# Swapping residues in a nanobody against a restriction endonuclease subunit

The target was type I restriction endonuclease subunit S from Bacteroidota, or possibly one domain of it.

Target sequence: MSEWKKYKLDELGSILNNKRIPLNSRERAERKGKYPYYGASGIVDYIDDFIFEGEHVLISEDGENLRSRQTPIAFKANGKFWVNNHAHIFKGKEDWINDYIVYYLKHRLKPCNFIADTLVSIKVVNLQHGTKT

Starting nanobody (numbered sequentially, not by an antibody scheme): QVQLVESGGGLVQAGGSLRLSCAASGSDSRFRVMGWYRQAPGKQREVVATSSRYGDTYYADSVKGRFTISRDNDKNTVDLQMNNLKPEDTADYYCRASLRDRRGLYIKYWGQGTQVTVSS

Folding the sequences together gives this model.
Amino acid sequence: MSEWKKYKLDELGSILNNKRIPLNSRERAERKGKYPYYGASGIVDYIDDFIFEGEHVLISEDGENLRSRQTPIAFKANGKFWVNNHAHIFKGKEDWINDYIVYYLKHRLKPCNFIADTLVSIKVVNLQHGTKT
Amino acid sequence: QVQLVESGGGLVQAGGSLRLSCAASGSDSRFRVMGWYRQAPGKQREVVATSSRYGDTYYADSVKGRFTISRDNDKNTVDLQMNNLKPEDTADYYCRASLRDRRGLYIKYWGQGTQVTVSS
């Protein structure tokens, strides 16, 4: 029988918020390029450089979308990219954790005004085997 | 002290080709981005093409398929091959290079510019 256990995000991976460098629209216009610049709800612009590389999860930090859910509050970003200061950036210890966090936030988290250190309920079987989504 | 030196500008007929070259001199700088920008009279400076030191490139829509950027990380050079030139490509062309210092601060350098004139 599977059991549910609560975890903080920082027990499942790394929260990389301190590495974000937000750019305003004037700065981005001067630095047009091919790398995605993400905001809380997706790609806002494309710029000439990146900070993050590889698969990460972006999570809306604040704003009305957390209550209305008109757009996804969590999604994956991959490749080389930049992130503003309105999205949390998370990298799971394993790729299945990224998928689970996106699923959990999309389907299990109730409407709220702010996401900080989110508690995540994961089946104990998943952690022991590391493969079930 | 970093200086960017451009060359290769000039007058060319429509449909012709030019190659712009830019070399960084002064110090051993490890630029993250090098590229070409242009400014036509009465217009704002706009990006033409950029290259990361990892080989990723960007082209403005107006030059895609006609211009090719290339970069040599060891020589700190960036070149722009411009083919099938059009009168609307007439502008001052500027080399730009940027890096982040050890504190993460963004630093950018500009060249003096080289004029490209495309006659119809």

None of these binders was made or assayed, and every structure and outcome is a computed prediction.

## 1. S52→D

The first candidate put aspartate in place of the binder's S52, a CDR2 serine that lay against target Y35 and hydrogen-bonded to it. Predicted affinity decreased sharply, so the starting design remained the template for further swaps. The candidate could not be placed reliably on the target. A carboxylate is costly to strip of water, and it may have been a poor substitute for a small neutral hydroxyl beside an aromatic ring.

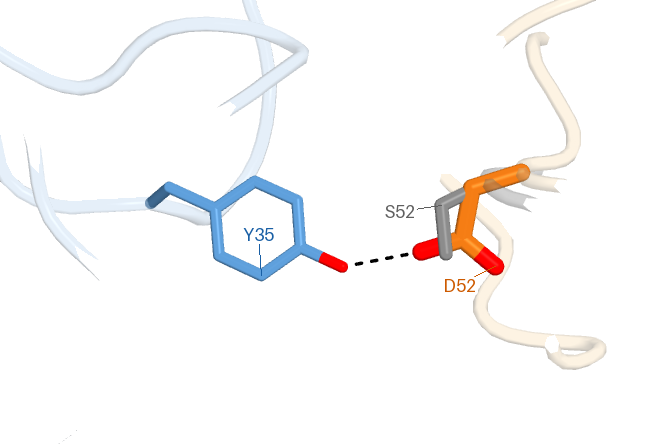
S52→D beside target Y35, with the old side chain in gray, the new one in orange and the target in blue. Dashes in these pictures mark polar contacts in a single prediction; the text goes by what most predictions agree on, which may be fewer bonds.

## 2. D56→Y

Also in CDR2, the binder's D56 was swapped for tyrosine. The aspartate had touched target K34 and Y35, with a hydrogen bond to Y35 and a salt bridge to K80. This candidate came out far behind in the prediction. No dependable binding geometry emerged, but removing a negative charge near two lysines and adding a bulky ring were both plausible causes.

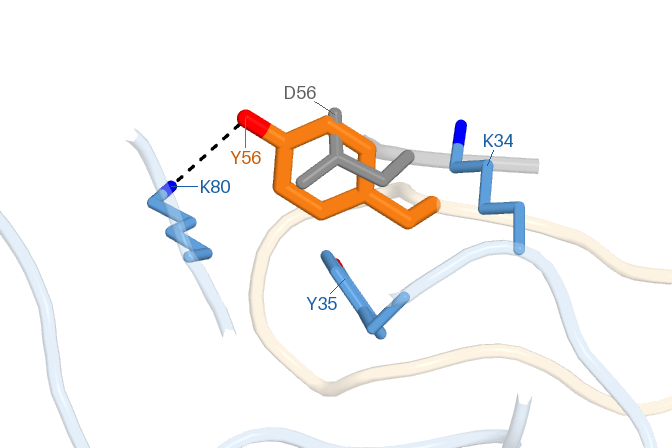
D56→Y with target K34, Y35 and K80.

## 3. S52→M

Methionine replaced the binder's S52, the hydrogen-bond partner of target Y35. The candidate was inferior by the score, and its position on the target was uncertain. Since a charged and a nonpolar replacement had both fallen short, the site seemed to favor the serine's small size, its hydroxyl, or both.

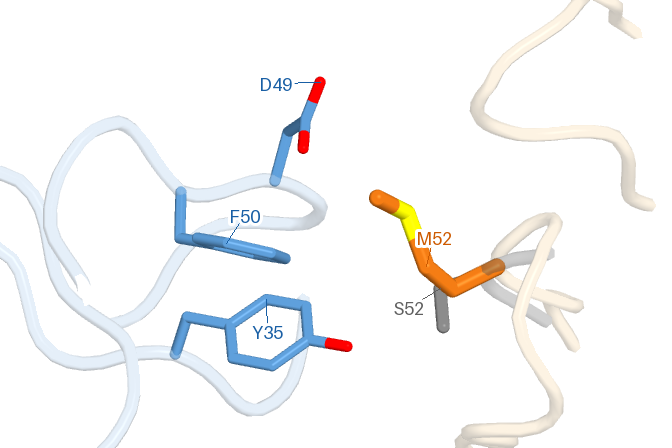
S52→M with target Y35, D49 and F50.

## 4. R32→F

In CDR1, the binder's R32 rested against target D49 and formed a salt bridge with it. With phenylalanine there, the nanobody was expected to be a much weaker binder. The modelled complex was too uncertain to yield contacts. A phenyl ring has no charge to offer a carboxylate, so the missing salt bridge was the likely cost.

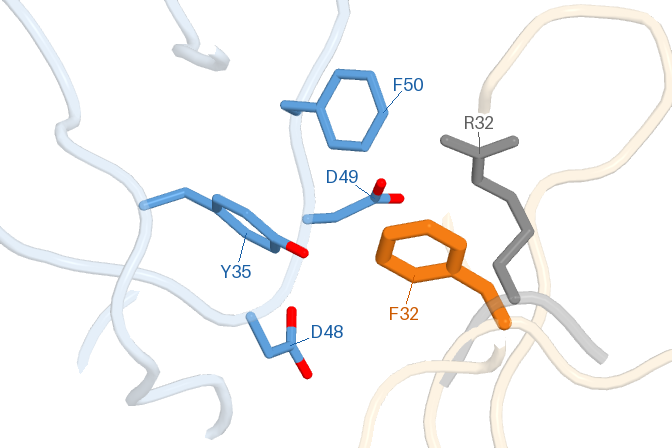
R32→F with target Y35, D48, D49 and F50.

## 5. Y58→R

This swap put arginine at the binder's Y58, a CDR2 residue that lay along target K32 and G33. A large decrease in predicted affinity followed, and no trustworthy placement was found. The ring may have served as a flat cover for that stretch of chain, whereas arginine would have brought positive charge toward target K32 and K34.

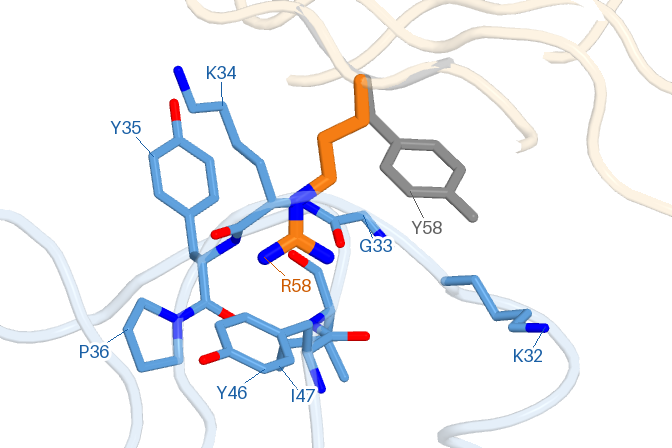
Y58→R, laid onto the template's pose, with target residues including K32, G33, K34 and Y35.

## 6. R32→M

The binder's R32, salt-bridged to target D49, was changed to methionine. The candidate came out behind in the prediction, with no well-defined bound arrangement. Methionine is long and flexible like arginine but, like phenylalanine, uncharged. Together, the two swaps suggested that the pairing with the target's aspartate mattered more than simply filling the space.

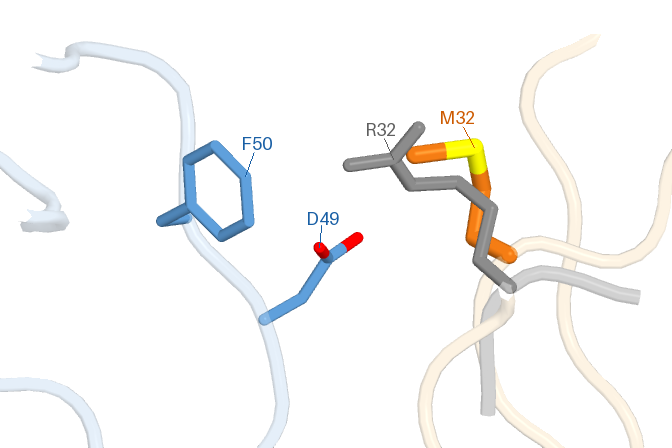
R32→M with target D49 and F50.

## 7. K108→D

In CDR3, aspartate reversed the charge of the binder's K108, which had formed a salt bridge with target E30. Predicted affinity increased, and this candidate became the template.

The new D108 formed a salt bridge with target R31 instead. The target presented opposite charges on adjacent residues, so either sign could find a partner. The arginine appeared to be the more useful one, perhaps because the binder's CDR3 was already rich in positive charge.

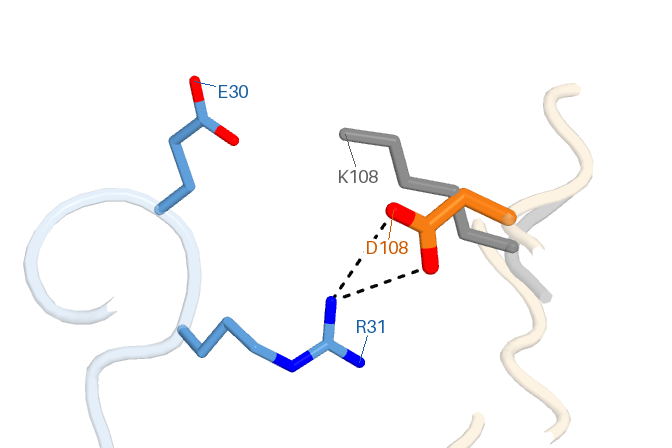
K108→D with target E30 and R31.

## 8. Y106→F

Phenylalanine removed just the hydroxyl from the binder's Y106 in CDR3. In the template, this tyrosine touched target R31, D49 and W82 and hydrogen-bonded to D49. The candidate was superior by the score, and the swap was carried forward alongside D108.

F106 gave up the hydrogen bond but kept those neighbors and also reached target L23. Elsewhere, binder D56 gained a salt bridge to target K34, and binder R100 settled against target W82. A plain ring probably suited the partly nonpolar surroundings, where the hydroxyl's bond may not have repaid the cost of leaving water.

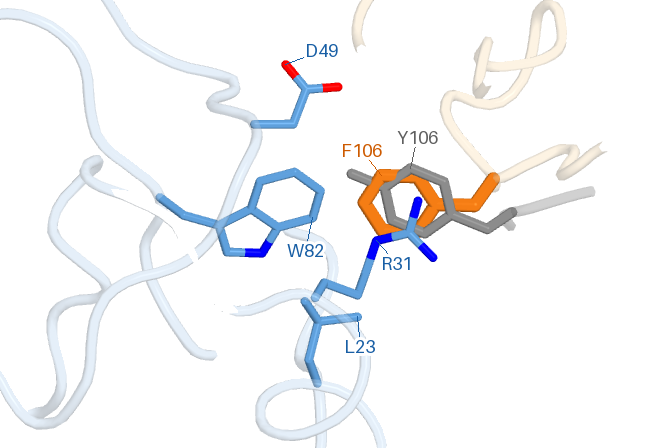
Y106→F with target L23, R31, D49 and W82.

## 9. F106→Q

Glutamine replaced the binder's F106, whose ring sat among target L23, R31, D49 and W82. The prediction put this candidate far behind the template. Q106 touched only target R31, to which it hydrogen-bonded, and binder R96 lost its hydrogen bond to the backbone of target E30. The new polar bond apparently could not make up for the ring's broad contact.

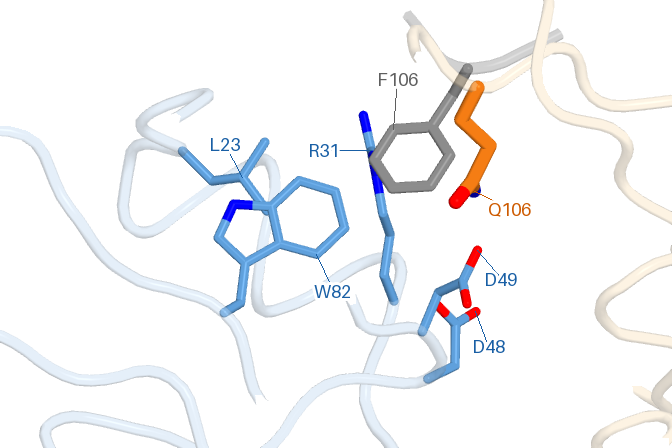
F106→Q with target L23, R31, D48, D49 and W82.

## 10. V33→P

The binder's V33, in CDR1, leaned on target D48 and D49 and was swapped for proline. The result was expected to be a stronger binder and became the template, now carrying P33, F106 and D108.

P33 touched the same aspartates, so its own contacts did not explain the gain. Around it, binder Y37 and T50 gained hydrogen bonds to the backbone of target E30 and K32, respectively. Meanwhile, binder R32 lost a hydrogen bond to the backbone of target F50, binder Y54 left target K80, and binder D56 lost its salt bridge to target K34. Proline restricts the backbone and may have held CDR1 in a favorable shape.

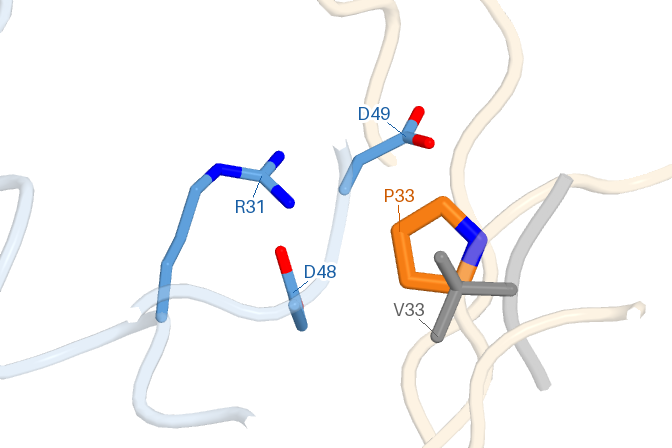
V33→P with target R31, D48 and D49.

## 11. R100→Q

Glutamine was tried at the binder's R100 in CDR3. The arginine had a salt bridge to target D49, a hydrogen bond to the backbone of target F50 and contact with target W82. Predicted affinity decreased steeply. Q100 managed only a hydrogen bond to D49, which suggested that a shorter, neutral side chain lacked both the charge and the reach for this site.

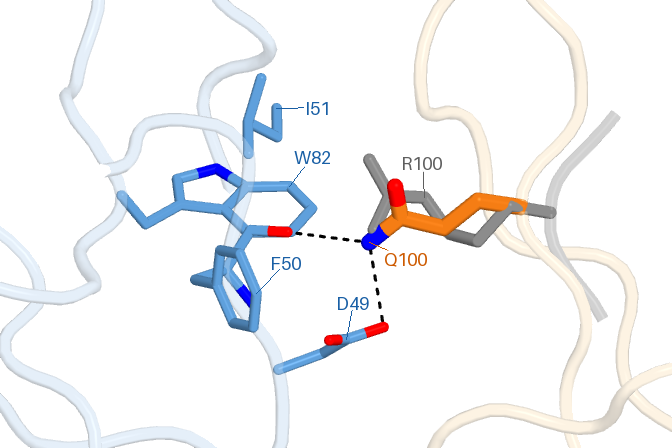
R100→Q with target D49, F50, I51 and W82.

## 12. P33→Y

Tyrosine took the place of the binder's P33, next to target D48 and D49. By the score, this candidate was far inferior to the template.

Y33 touched and hydrogen-bonded to target D48 but no longer met D49. Binder V47 and T50 lost their interactions with target K32, and binder S52 no longer pressed against target Y35. Binder D56 did regain its salt bridge to target K34, and binder F106 its contact with target L23. The large ring probably shifted an interface that had accommodated the compact valine and proline.

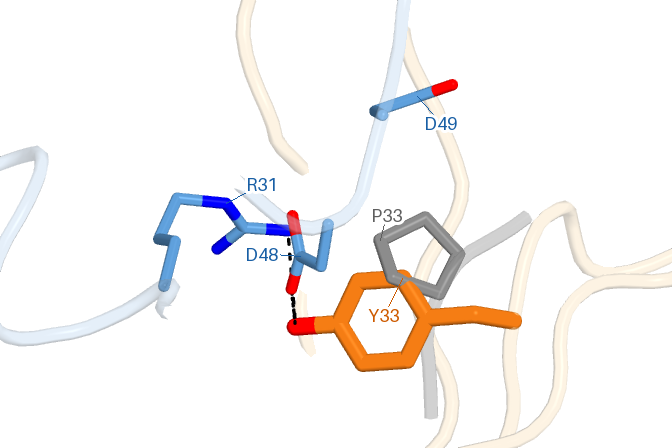
P33→Y with target R31, D48 and D49.

## 13. F106→Q

The swap of binder F106 for glutamine was made on the P33 template, where the ring touched target R31, D49 and W82. The candidate was expected to be a much weaker binder. As before, Q106 touched and hydrogen-bonded to target R31 alone. Binder S98 and D108 lost their bonds to that arginine, although binder R96 gained a salt bridge to target D48. A similar result on two templates strengthened the case for a ring here.

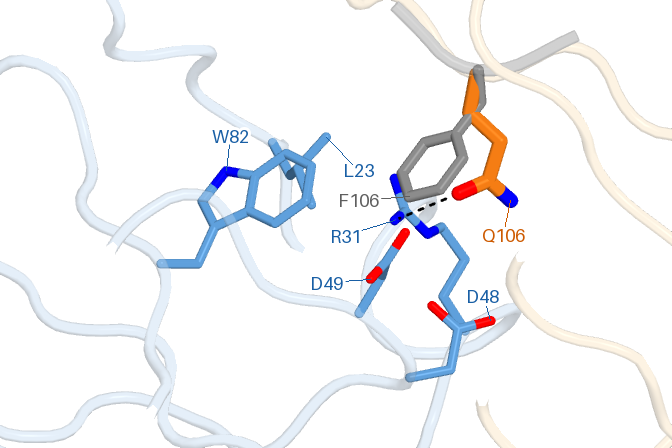
F106→Q with target L23, R31, D48, D49 and W82 around it.

## 14. F106→Y

This candidate restored the starting tyrosine at the binder's F106, beside target R31, D49 and W82. It came out behind in the prediction. Y106 kept the same neighbors and recovered its hydrogen bond to target D49. The comparison had now favored phenylalanine in both directions, consistent with a hydroxyl that cost more to bury than its bond returned.

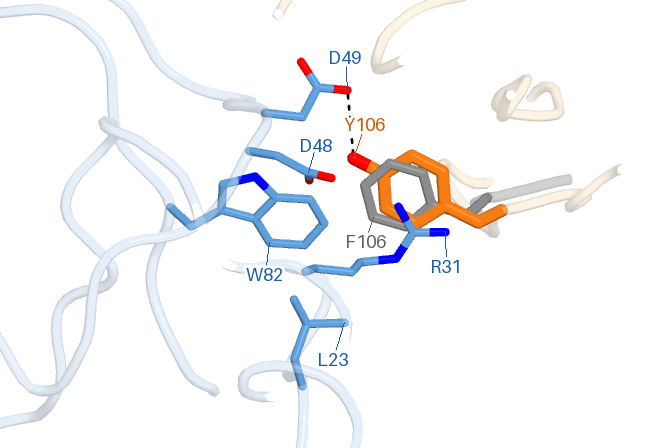
F106→Y with target L23, R31, D48, D49 and W82.

## 15. D108→Q

Neutral glutamine replaced the binder's D108, the salt-bridge partner of target R31. The decrease in predicted affinity was large.

Q108 only grazed that arginine. Binder S98 and R96 lost their hydrogen bonds to target R31 and the E30 backbone, respectively, and binder D56 moved off target K34. New interactions, including a salt bridge from binder R96 to target D48, did not compensate. The negative charge had probably helped organize the polar network around target R31.

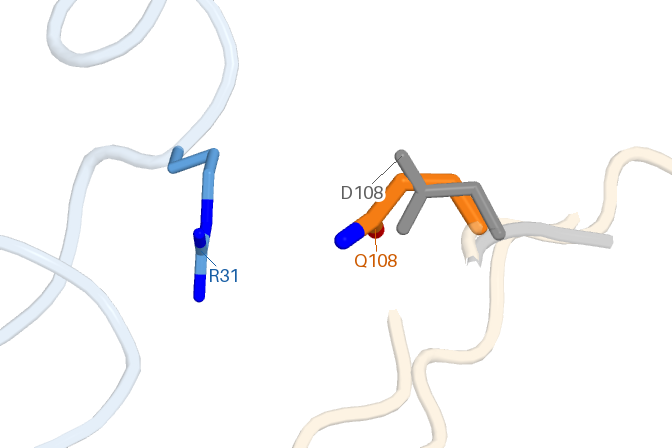
D108→Q with target R31.

## 16. Y54→D

The binder's Y54, which lay against target F50 from CDR2, was changed to aspartate. Predicted affinity was essentially unchanged, and the template was kept. D54 still touched F50 and added a salt bridge to target K80, while binder T50 lost its hydrogen bond to the backbone of target K32. The gain and loss may have cancelled, or the position may simply have contributed little.

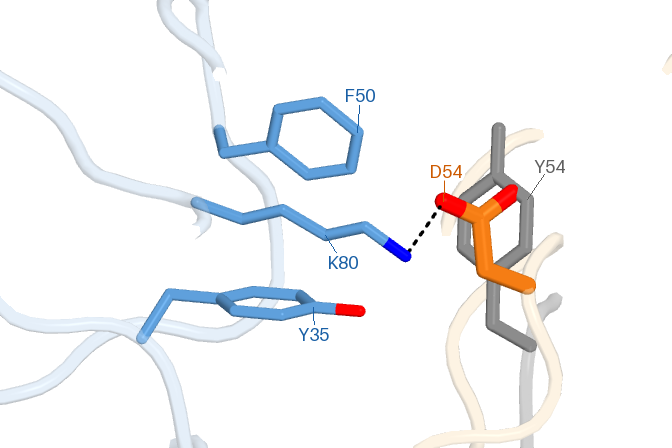
Y54→D with target Y35, F50 and K80.

## 17. R100→Y

Tyrosine replaced the binder's R100, which engaged target D49, the F50 backbone and W82. This candidate proved far inferior by the score.

Y100 lay against target I21 and W82 but made neither of the arginine's polar bonds. Binder T50 lost its bond to the backbone of target K32 and binder L105 left target I21, while binder R32 picked up a bond to the backbone of target F50. Neither glutamine's hydrogen bond nor tyrosine's aromatic contact had been enough, so the site seemed to need arginine's combination of charge and reach.

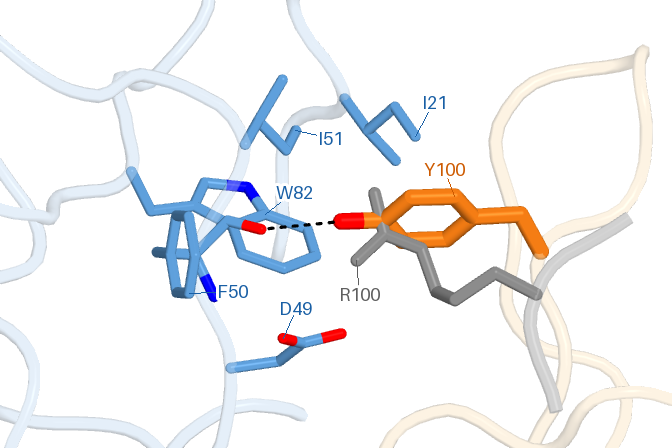
R100→Y with target I21, D49, F50, I51 and W82.

## 18. Y54→P

Proline was placed at the binder's Y54, the neighbor of target F50. The candidate came out about level in the prediction and was not adopted. P54 touched target F50 and K80, while binder T50 lost its backbone bond to target K32 and binder L105 lost touch with target I21. With three very different residues performing alike, the position appeared tolerant.

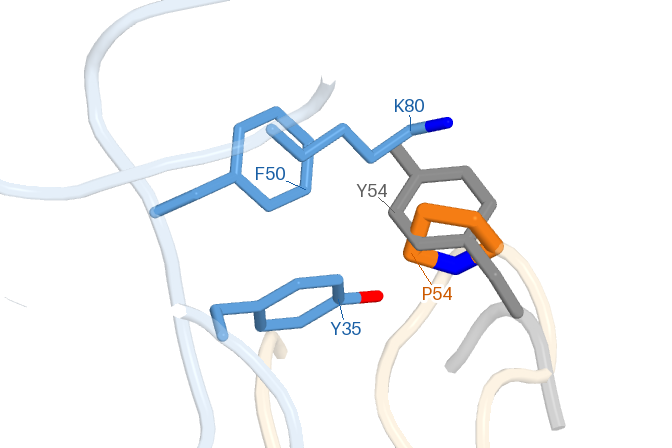
Y54→P with target Y35, F50 and K80.

## The final design and what the target favors

The best design carried V33→P + Y106→F + K108→D. It came out far ahead of the starting nanobody in the prediction, and its interface was modelled with confidence.

Final sequence: QVQLVESGGGLVQAGGSLRLSCAASGSDSRFRPMGWYRQAPGKQREVVATSSRYGDTYYADSVKGRFTISRDNDKNTVDLQMNNLKPEDTADYYCRASLRDRRGLFIDYWGQGTQVTVSS

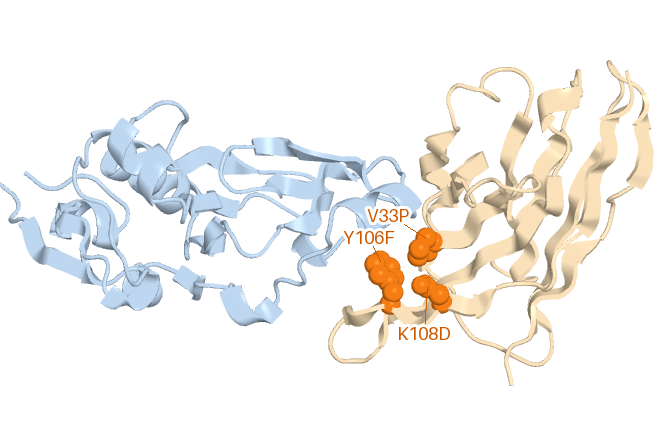
The whole final complex, with the target in pale blue, the binder in pale orange and the side chains of P33, F106 and D108 as orange spheres.

The predictions favored a binder that matched the charges on the target's loops. That meant arginines at binder positions 32 and 100 for target D49, and aspartate at 108 for target R31. At binder position 106, against target R31, D49 and W82, they favored a nonpolar aromatic ring: phenylalanine ranked above tyrosine and far above glutamine. Binder position 33 did best with a compact residue, particularly proline.

In the binder's CDR2, the predictions supported keeping the small S52 and acidic D56 against target Y35, and the aromatic Y58 along target K32 and G33, though positions 56 and 58 were each probed only once. Position 54 offered the most freedom. Binder Y37, T50 and R96 hydrogen-bonded to the target's backbone in the final model, but they were never swapped, so their importance remained untested.

The changes to avoid, according to the predictions, were neutralizing the binder's charges at 32, 56, 100 or 108, enlarging 52, putting a bulky ring at 33, and adding positive charge at 58. A new hydrogen bond was not enough to recommend a swap, especially when it came at the price of a salt bridge or a well-seated ring.